Minibinder variants against a Robinsoniella methyltransferase

The binder covers a mostly helical surface of methylphosphotriester-DNA--protein-cysteine S-methyltransferase from Robinsoniella, where aromatic and aliphatic side chains lie among charged and polar ones. It is a 93-residue minibinder that lays its second helix along this surface, with further contacts from its first helix and N-terminus.

Target sequence: MLEGLVQDTGLSSPGNSDIAATVEYLQMHYQEAVSIDALLEKVHFSKFHFIRLFKKQVGTTPYSYLTGYRISQSKRLLCTTHDSISDIANQVGFTGESNFIHQFKSIVGETPAAYRKNNWGF

Starting binder sequence: MVRKGLKQLKKLQKQFAAANSREQLRVLLEQFKEVSIFLEMLIEQLDQKIGSLAYAGKTKSPAYKAYVKTKKKVKKAKKQADAAVAEIKRLLA

Predicted starting complex, target first:
């Protein structure tokens, strides 16, 4: 998948299609373990240039984008399922409940449990 | 990825010290901006690890202390990259 993000010439700068393909990859694989370092090692051009371009086009770094996407997906699960907080963390790709709760509170402003209580049924 | 970001910053600082043309400065300006954003991403990753350990009550653990120390180092590097950006902009003005 990621090998298709790099131009055959080996000297091409990333374009909008490269960034869009990376966003699509993150959205399709967010539930899995995603190594941003491994993803960056596969790009044919400078990882430093790629991160800057990604942030310019998307508004955040790839790392923050993935985290935000996972949190967004977890909101739906919190309001529509009875799955435990730990199970939801795992389902959206977090390796541990503590990390999930911390990131959720940081981004959303309240804990997942409080969010569920306040928004159940959506 | 921390080692790679710090190594790149050192490389650019050496090149900046030796730079003697406006074109060299323009290239360095863009490269310092790129490193600054890369270091920003590393800070985001470190903050996640630090926050997770703090939430788990592990603020006295060796891992927590190591992440905090590393974050300090990366933040200092980011300030250096940003200072270089500002200086090069003044030189090119």
């Amino acid at each position: 998948m990621l090998e298709g993000l790099v131009q055959d010439t080996g000297l091409s700068s990333p374009g909008n299609s490269d960034i869009a393909a990376t966003v699509e990859y993150l959205q399709m694989h967010y539930q899995e373990a995603v190594s941003i370092d491994a993803l960056l090692e596969k790009v044919h051009f400078s990882k430093f240039h790629f991160i800057r371009l990604f942030k310019k086009q998307v508004g955040t770094t790839p790392y923050s984008y993935l985290t935000g996407y996972r949190i967004s997906q977890s909101k739906r699960l919190l309001c529509t399922t009875h799955d435990s907080i730990s199970d939801i963390a795992n389902q959206v790709g977090f390796t541990g409940e503590s990390n999930f709760i911390h990131q959720f509170k940081s981004i959303v402003g309240e804990t997942p449990a409080a969010y569920r209580k306040n928004n159940w049924g959506f | 990825m921390v080692r790679k970001g710090l190594k790149q910053l050192k490389k650019l600082q050496k090149q900046f010290a030796a730079a003697n043309s406006r074109e060299q400065l323009r290239v360095l300006l863009e490269q310092f901006k790129e490193v600054s954003i890369f270091l920003e991403m590393l800070i985001e990753q470190l903050d996640q690890k630090i926050g997770s350990l703090a939430y788990a009550g592990k603020t006295k653990s060796p891992a927590y202390k190591a992440y905090v120390k590393t974050k300090k180092k990366v933040k200092k590097a980011k300030k250096q990259a940003d200072a270089a950006v500002a200086e090069i902009k003044r030189l090119l003005a």

All structures and binding effects here are computed, and only experiments could confirm them. Substitutions always refer to the binder, and each design is built on the best design so far and compared with it.

1. p.Lys4His + p.Glu30Trp. Lys4, in helix 1, forms a salt bridge with target Glu41 and lies near target Lys47, while Glu30, in helix 2, pairs with target Arg52. If these substitutions are introduced, binding is predicted to weaken. No reliable bound structure emerges, so contacts cannot show which is responsible.

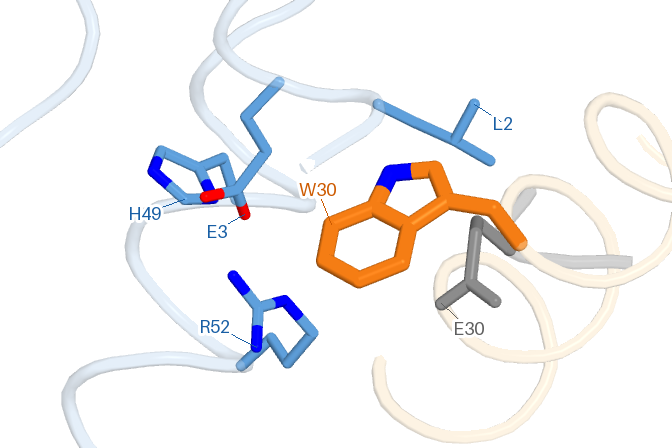
p.Glu30Trp near target His49 and Arg52, with the old side chain in gray, the new one in orange and target residues in blue. Only one of the repeated predictions is pictured each time, with dashes for its possible hydrogen bonds; the discussion ignores those that don't recur across predictions.

2. p.Glu30Ala + p.Phe38Trp. In helix 2, Glu30 pairs with target Arg52 and Phe38 rests against target Lys47 and Phe48. If the binder takes on both substitutions, its modelled engagement is essentially preserved, and neither is kept. Ala30 hardly reaches Arg52, while Trp38 adds contact with target Leu40 and Ile51. Broader packing may offset the lost salt bridge, or both changes may matter little.

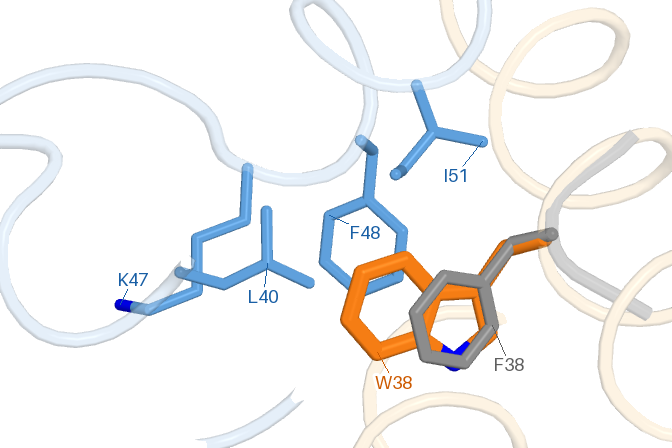
p.Phe38Trp with target Leu40, Lys47, Phe48 and Ile51.

3. p.Glu44Gln + p.Gln48Gly. Further along helix 2, Glu44 hydrogen-bonds to target Thr61 and Ser64, and Gln48 to target Tyr63 and Asn99. With this pair on the binder, predicted binding is down. The bound arrangement is uncertain. Removing the charge at 44 or the side chain at 48 could each weaken the polar contacts, and glycine may also loosen the helix.

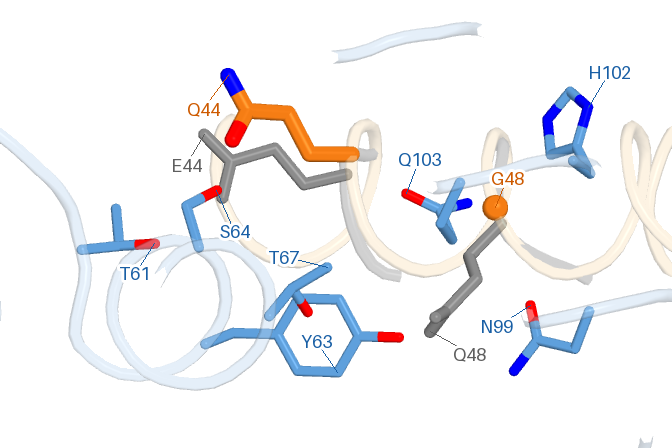
p.Glu44Gln + p.Gln48Gly laid onto the earlier design's pose, near target Thr61, Tyr63, Ser64 and Asn99.

4. p.Gly5Asn. Gly5, in helix 1, just grazes target Phe48. If asparagine is introduced here, binding is expected to weaken. The binder cannot be placed with confidence, but there may be too little room for a side chain beside the target's ring.

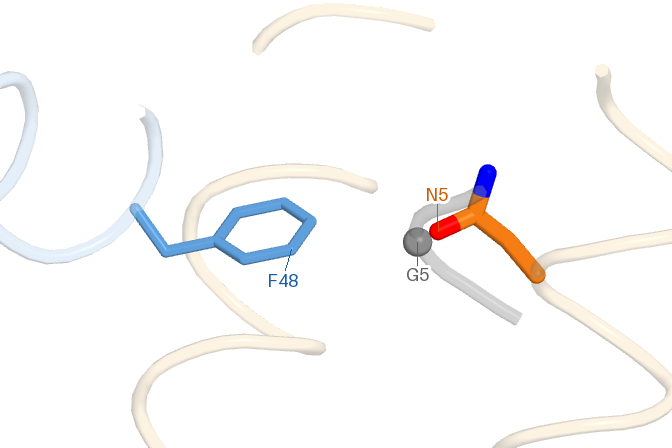
p.Gly5Asn beside target Phe48.

5. p.Glu34Asp. Glu34, in helix 2, lies against target Phe48, His49 and Arg52 and hydrogen-bonds to the histidine. If the binder takes on aspartate, its predicted engagement is greatly enhanced, making this the best design so far. Asp34 keeps the hydrogen bond and adds a salt bridge with Arg52. Binder Glu30 gains a backbone hydrogen bond with that arginine, and binder Val35 meets target Phe48. Being one methylene shorter probably positions the carboxylate better and lets the helix settle closer.

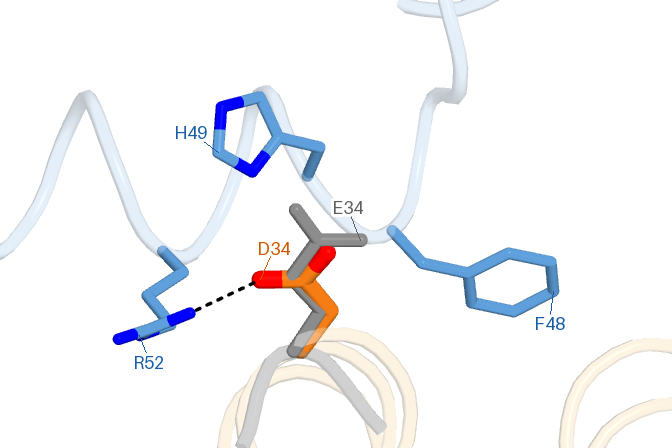
p.Glu34Asp with target Phe48, His49 and Arg52.

6. p.Glu44His + p.Ala56Leu. Glu44 bonds to target Thr61 and Ser64, and Ala56, late in helix 2, scarcely reaches target Ser98. With these on the binder, computed binding is far down. Leu56 now leans on Ser98, but His44 bonds only to Ser64, and binder Met41 loses target Ile36. Histidine may be a poor stand-in for a carboxylate that engages both hydroxyl-bearing residues, though its effect is not isolated.

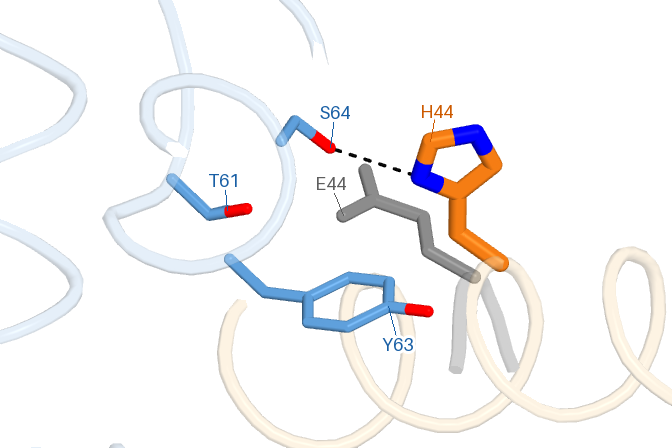
p.Glu44His with target Thr61, Tyr63 and Ser64.

7. p.Gly51Ser. Gly51, in helix 2, brushes target His102. If serine is introduced, binding is predicted to weaken. Ser51 fits against His102, but binder Glu30 loses its backbone bond with target Arg52, binder Phe38 leaves target Lys47, and binder Gln48 loses a hydrogen bond to target Gln103. Even a small side chain here may nudge the helix out of position.

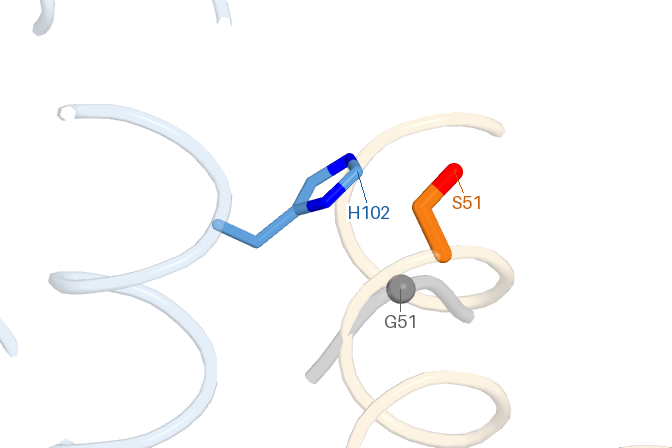
p.Gly51Ser beside target His102.

8. p.Gly5Ile. Gly5 makes only glancing contact with target Phe48. If the binder takes on isoleucine, its engagement is expected to be severely impaired. No dependable bound structure is found. Since polar asparagine and hydrophobic isoleucine both lose ground, limited space is a likelier cause than polarity.

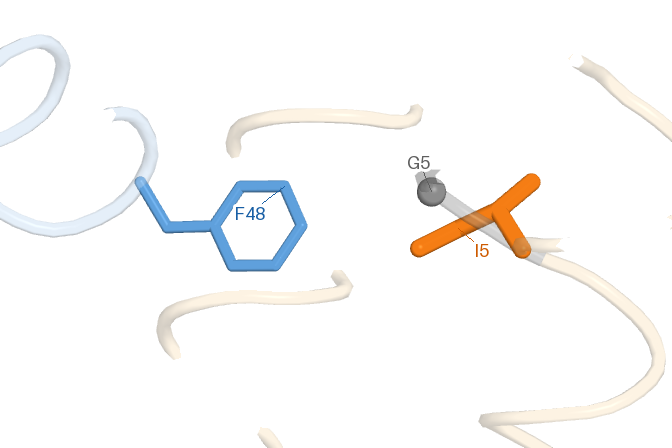
p.Gly5Ile beside target Phe48.

9. p.Lys4Asp + p.Gln45Met. Lys4 pairs with target Glu41 but sits near the positive charge of target Lys47, and Gln45, in helix 2, lies against target Tyr63. With both on the binder, predicted binding is up, and they are carried forward with Asp34. Asp4 forms a salt bridge with Lys47, despite lying near the acidic target residues Asp37 and Glu41. Met45 keeps the Tyr63 contact with a more hydrophobic side chain. The new charge pairing, the nonpolar packing or both could account for the gain.

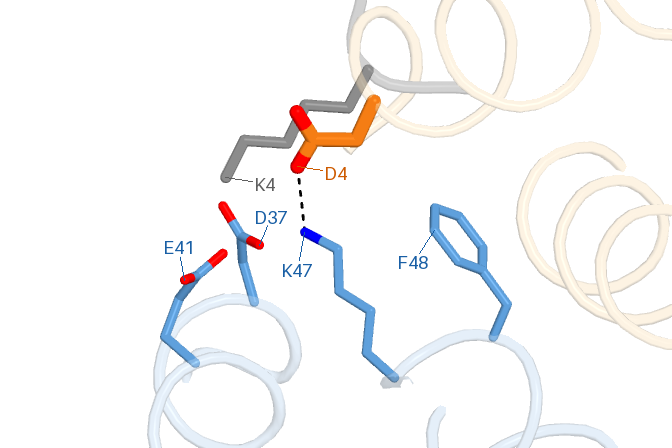
p.Lys4Asp with target Asp37, Glu41, Lys47 and Phe48.

10. p.Glu23Ala. Glu23, early in helix 2, has no lasting contact with the target. If alanine is introduced, computed binding stays about the same, and Glu23 is retained. Ala23 makes no lasting contact either, as suits a position outside the interface.

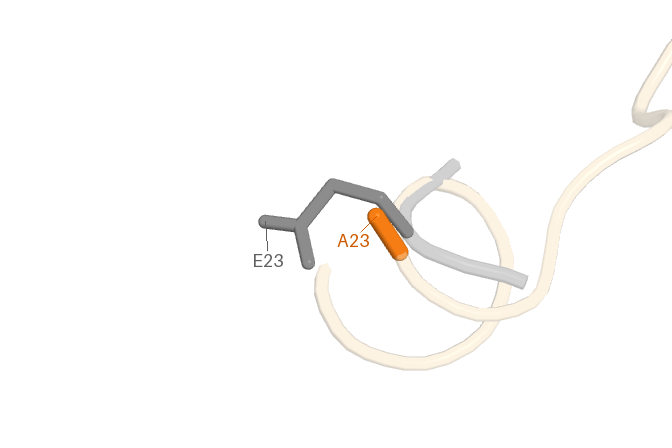
p.Glu23Ala, with no target residue near enough to draw.

11. p.Glu40Gln + p.Ser52Gly. In helix 2, Glu40 forms a salt bridge with target Lys55 and Ser52 rests on target Asn99. If the binder takes on this pair, its engagement is expected to be preserved, and the best design so far stands. Gln40 holds no consistent contact, and Gly52 only skims target Ser98, Asn99 and His102. Neither original interaction appears essential.

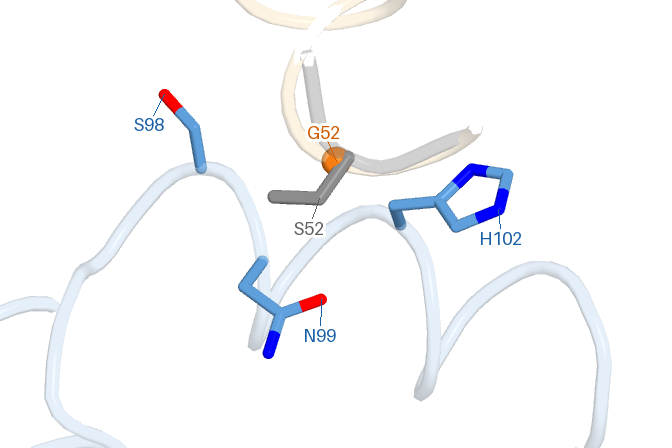
p.Ser52Gly with target Ser98, Asn99 and His102.

12. p.Glu44Ser + p.Ser52His. Glu44 bonds to target Thr61 and Ser64, and Ser52 contacts target Asn99. With these on the binder, modelled binding is sharply down. His52 hydrogen-bonds to target Ser98 and the backbone of Asn99, whereas Ser44 hardly reaches target Tyr63 and Ser64. Serine seems too short to replace the glutamate, although the bulk of His52 could also contribute.

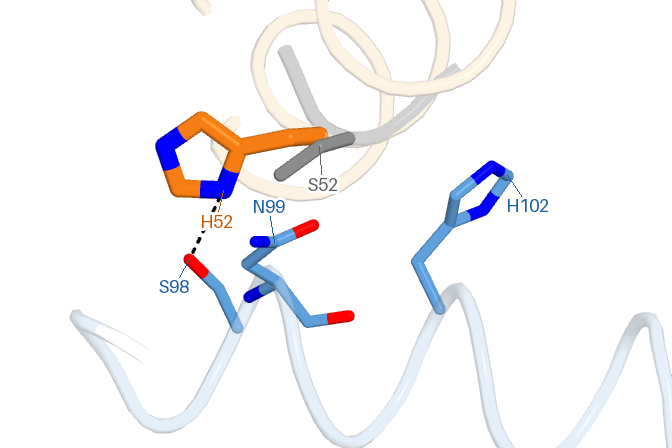
p.Ser52His with target Ser98, Asn99 and His102.

13. p.Gln48His. In the best design so far, Gln48 hydrogen-bonds to target Tyr63 and Thr67 and touches target Gln103. If histidine is introduced, predicted binding stays about level, so glutamine remains. His48 bonds to Tyr63 and Gln103, apparently trading one polar partner for another of similar value.

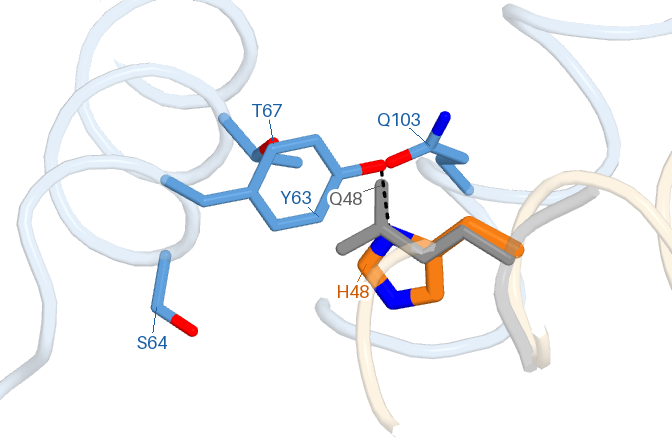
p.Gln48His with target Tyr63, Ser64, Thr67 and Gln103.

14. p.Ser52Gly + p.Tyr55Glu. Ser52 touches target Asn99, and Tyr55, late in helix 2, lies across target Ser98, Ile101 and His102. If the binder takes on both substitutions, its predicted engagement is enhanced, and both are carried forward. Gly52 makes only faint contact, while Glu55 keeps the tyrosine's neighbours and adds a salt bridge with target Lys105. That bridge is a plausible cause, since Gly52 brings no evident gain in design 11, but neither substitution is tested alone.

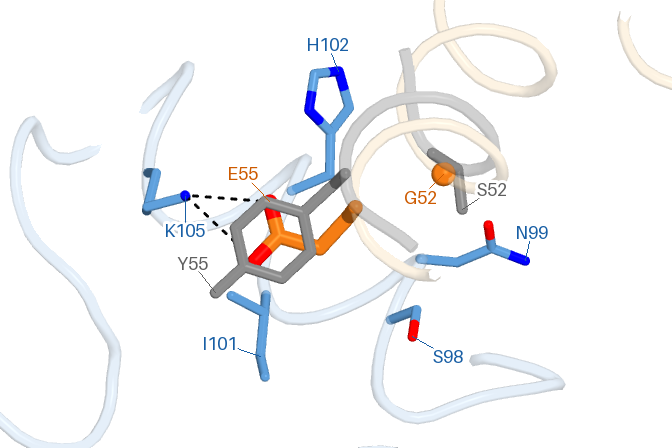
p.Ser52Gly + p.Tyr55Glu with target Ser98, Asn99, Ile101, His102 and Lys105.

15. p.Glu44His + p.Gln48Tyr. Glu44 bonds to target Thr61 and Ser64, while Gln48 now bonds to target Thr67 and lies against target Tyr63 and Gln103. With this pair on the binder, computed binding is down. Tyr48 reaches target Phe94 and hydrogen-bonds to target Thr95 and Asn99, but His44 merely rests on Tyr63. The tyrosine's new contacts may not repay the hydrogen bonds given up.

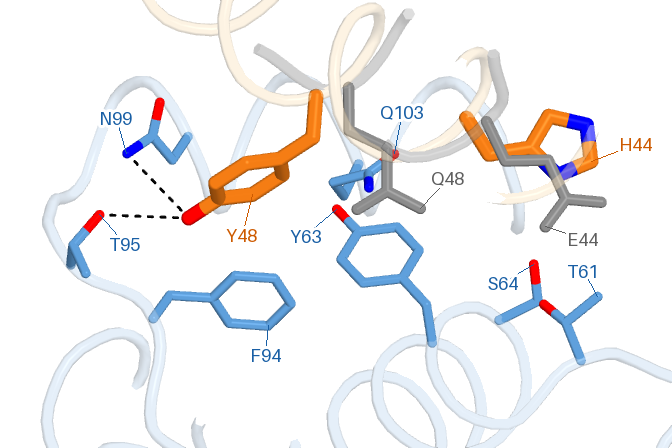
p.Glu44His + p.Gln48Tyr with target Thr61, Tyr63, Ser64, Phe94, Thr95 and Asn99.

16. p.Gln8Lys + p.Ile37Val. Gln8, in helix 1, touches target Phe48, and Ile37, in helix 2, sits against target Ile51, Arg52 and Lys55. If these substitutions are introduced, binding is expected to stay much the same, and neither is adopted. Lys8 and Val37 keep the same partners, suggesting that both positions tolerate modest changes that maintain packing.

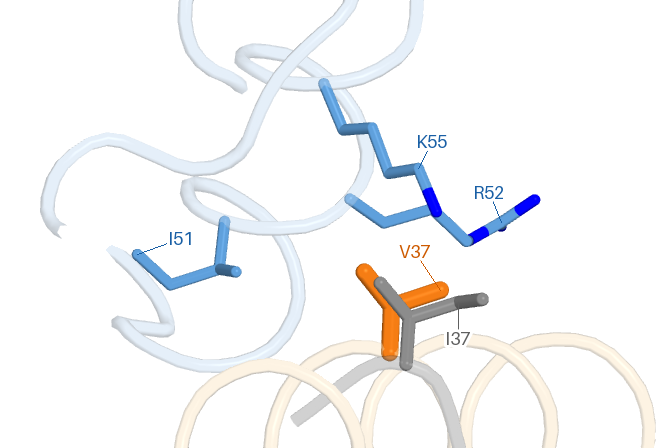
p.Ile37Val with target Ile51, Arg52 and Lys55.

17. p.Glu44Asn + p.Gly52Lys. Glu44 bonds to target Thr61 and Ser64, and Gly52 skims target Ser98, Asn99 and His102. If the binder takes on this pair, its modelled engagement is greatly impaired. Lys52 hydrogen-bonds to target Thr95, but Asn44 only grazes target Tyr63 and Ser64, and binder Glu55 loses target Ile101. Loss of the glutamate's bonds is again a likely factor, with crowding by the lysine also possible.

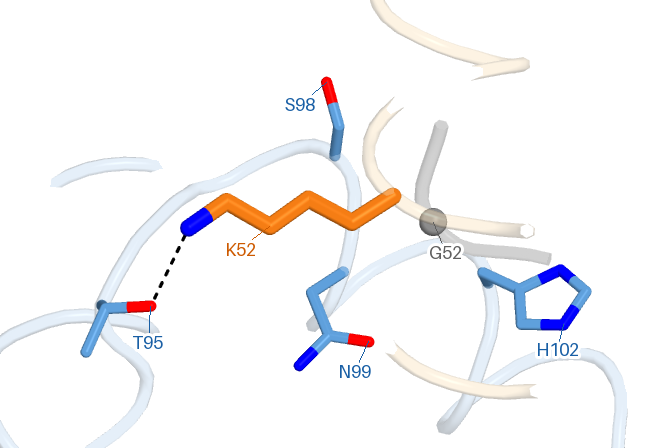
p.Gly52Lys with target Thr95, Ser98, Asn99 and His102.

18. p.Lys33Gln. Lys33, in helix 2, lies against target Arg52, bringing positive charges together. With glutamine on the binder, predicted binding is flat, and the substitution is not kept. Gln33 replaces the like-charge contact with a hydrogen bond to Arg52, so the contacts do not explain the lack of gain.

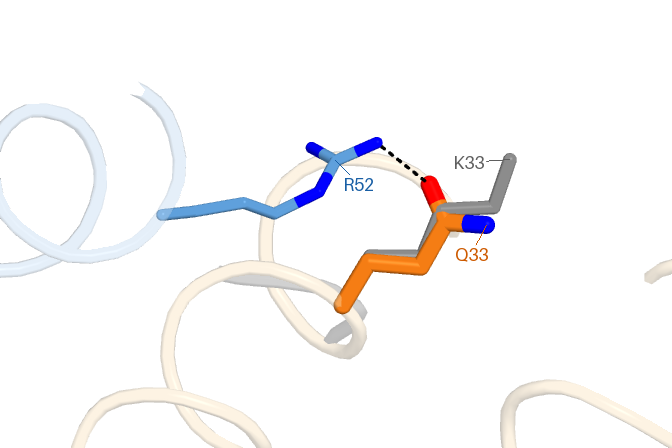
p.Lys33Gln beside target Arg52.

The best design overall is design 14, which carries p.Lys4Asp + p.Glu34Asp + p.Gln45Met + p.Ser52Gly + p.Tyr55Glu. It is predicted to bind far better than the starting design, and its interface is modelled with confidence.

Final binder sequence: MVRDGLKQLKKLQKQFAAANSREQLRVLLEQFKDVSIFLEMLIEMLDQKIGGLAEAGKTKSPAYKAYVKTKKKVKKAKKQADAAVAEIKRLLA

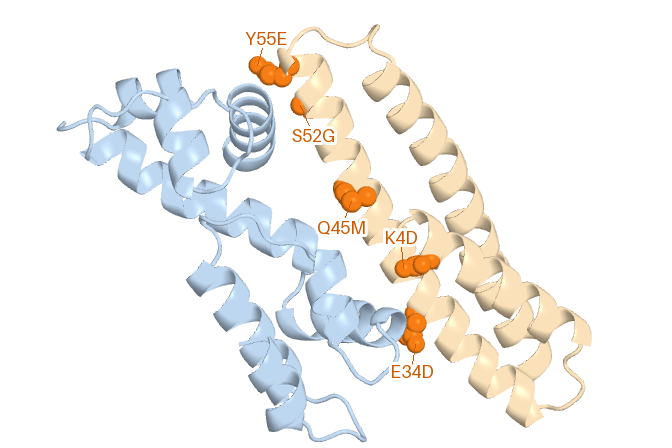
The whole final complex, with the target in pale blue, the binder in pale orange and side chains that differ from the start as orange spheres.

For this target, the predictions favor a helix with well-placed acidic groups around a hydrophobic centre. The clearest preference is for aspartate at binder position 34, where the short side chain engages target His49 and Arg52. Glutamate is favored at 44, reaching target Thr61 and Ser64: every design that replaces it fares worse, although each also carries another substitution. Binder Asp4, facing target Lys47, is favored together with Met45 on target Tyr63. Likewise, binder Glu55, facing target Lys105, is favored together with Gly52.

In the modelled centre, binder Val35, Ile37, Phe38 and Met41 cover target Ile36, Phe48, Ile51 and Tyr63. Designs with valine at 37 or tryptophan at 38 hold level, and binder position 48 accepts either glutamine or histidine as a hydrogen-bonding partner. The predictions argue against replacing Glu44 and against adding side chains at binder Gly5 or Gly51, which face target Phe48 and His102. Large residues at binder position 52 also warrant caution, though they appear only alongside the loss of Glu44. New local contacts often bring no predicted benefit when established ones are lost elsewhere.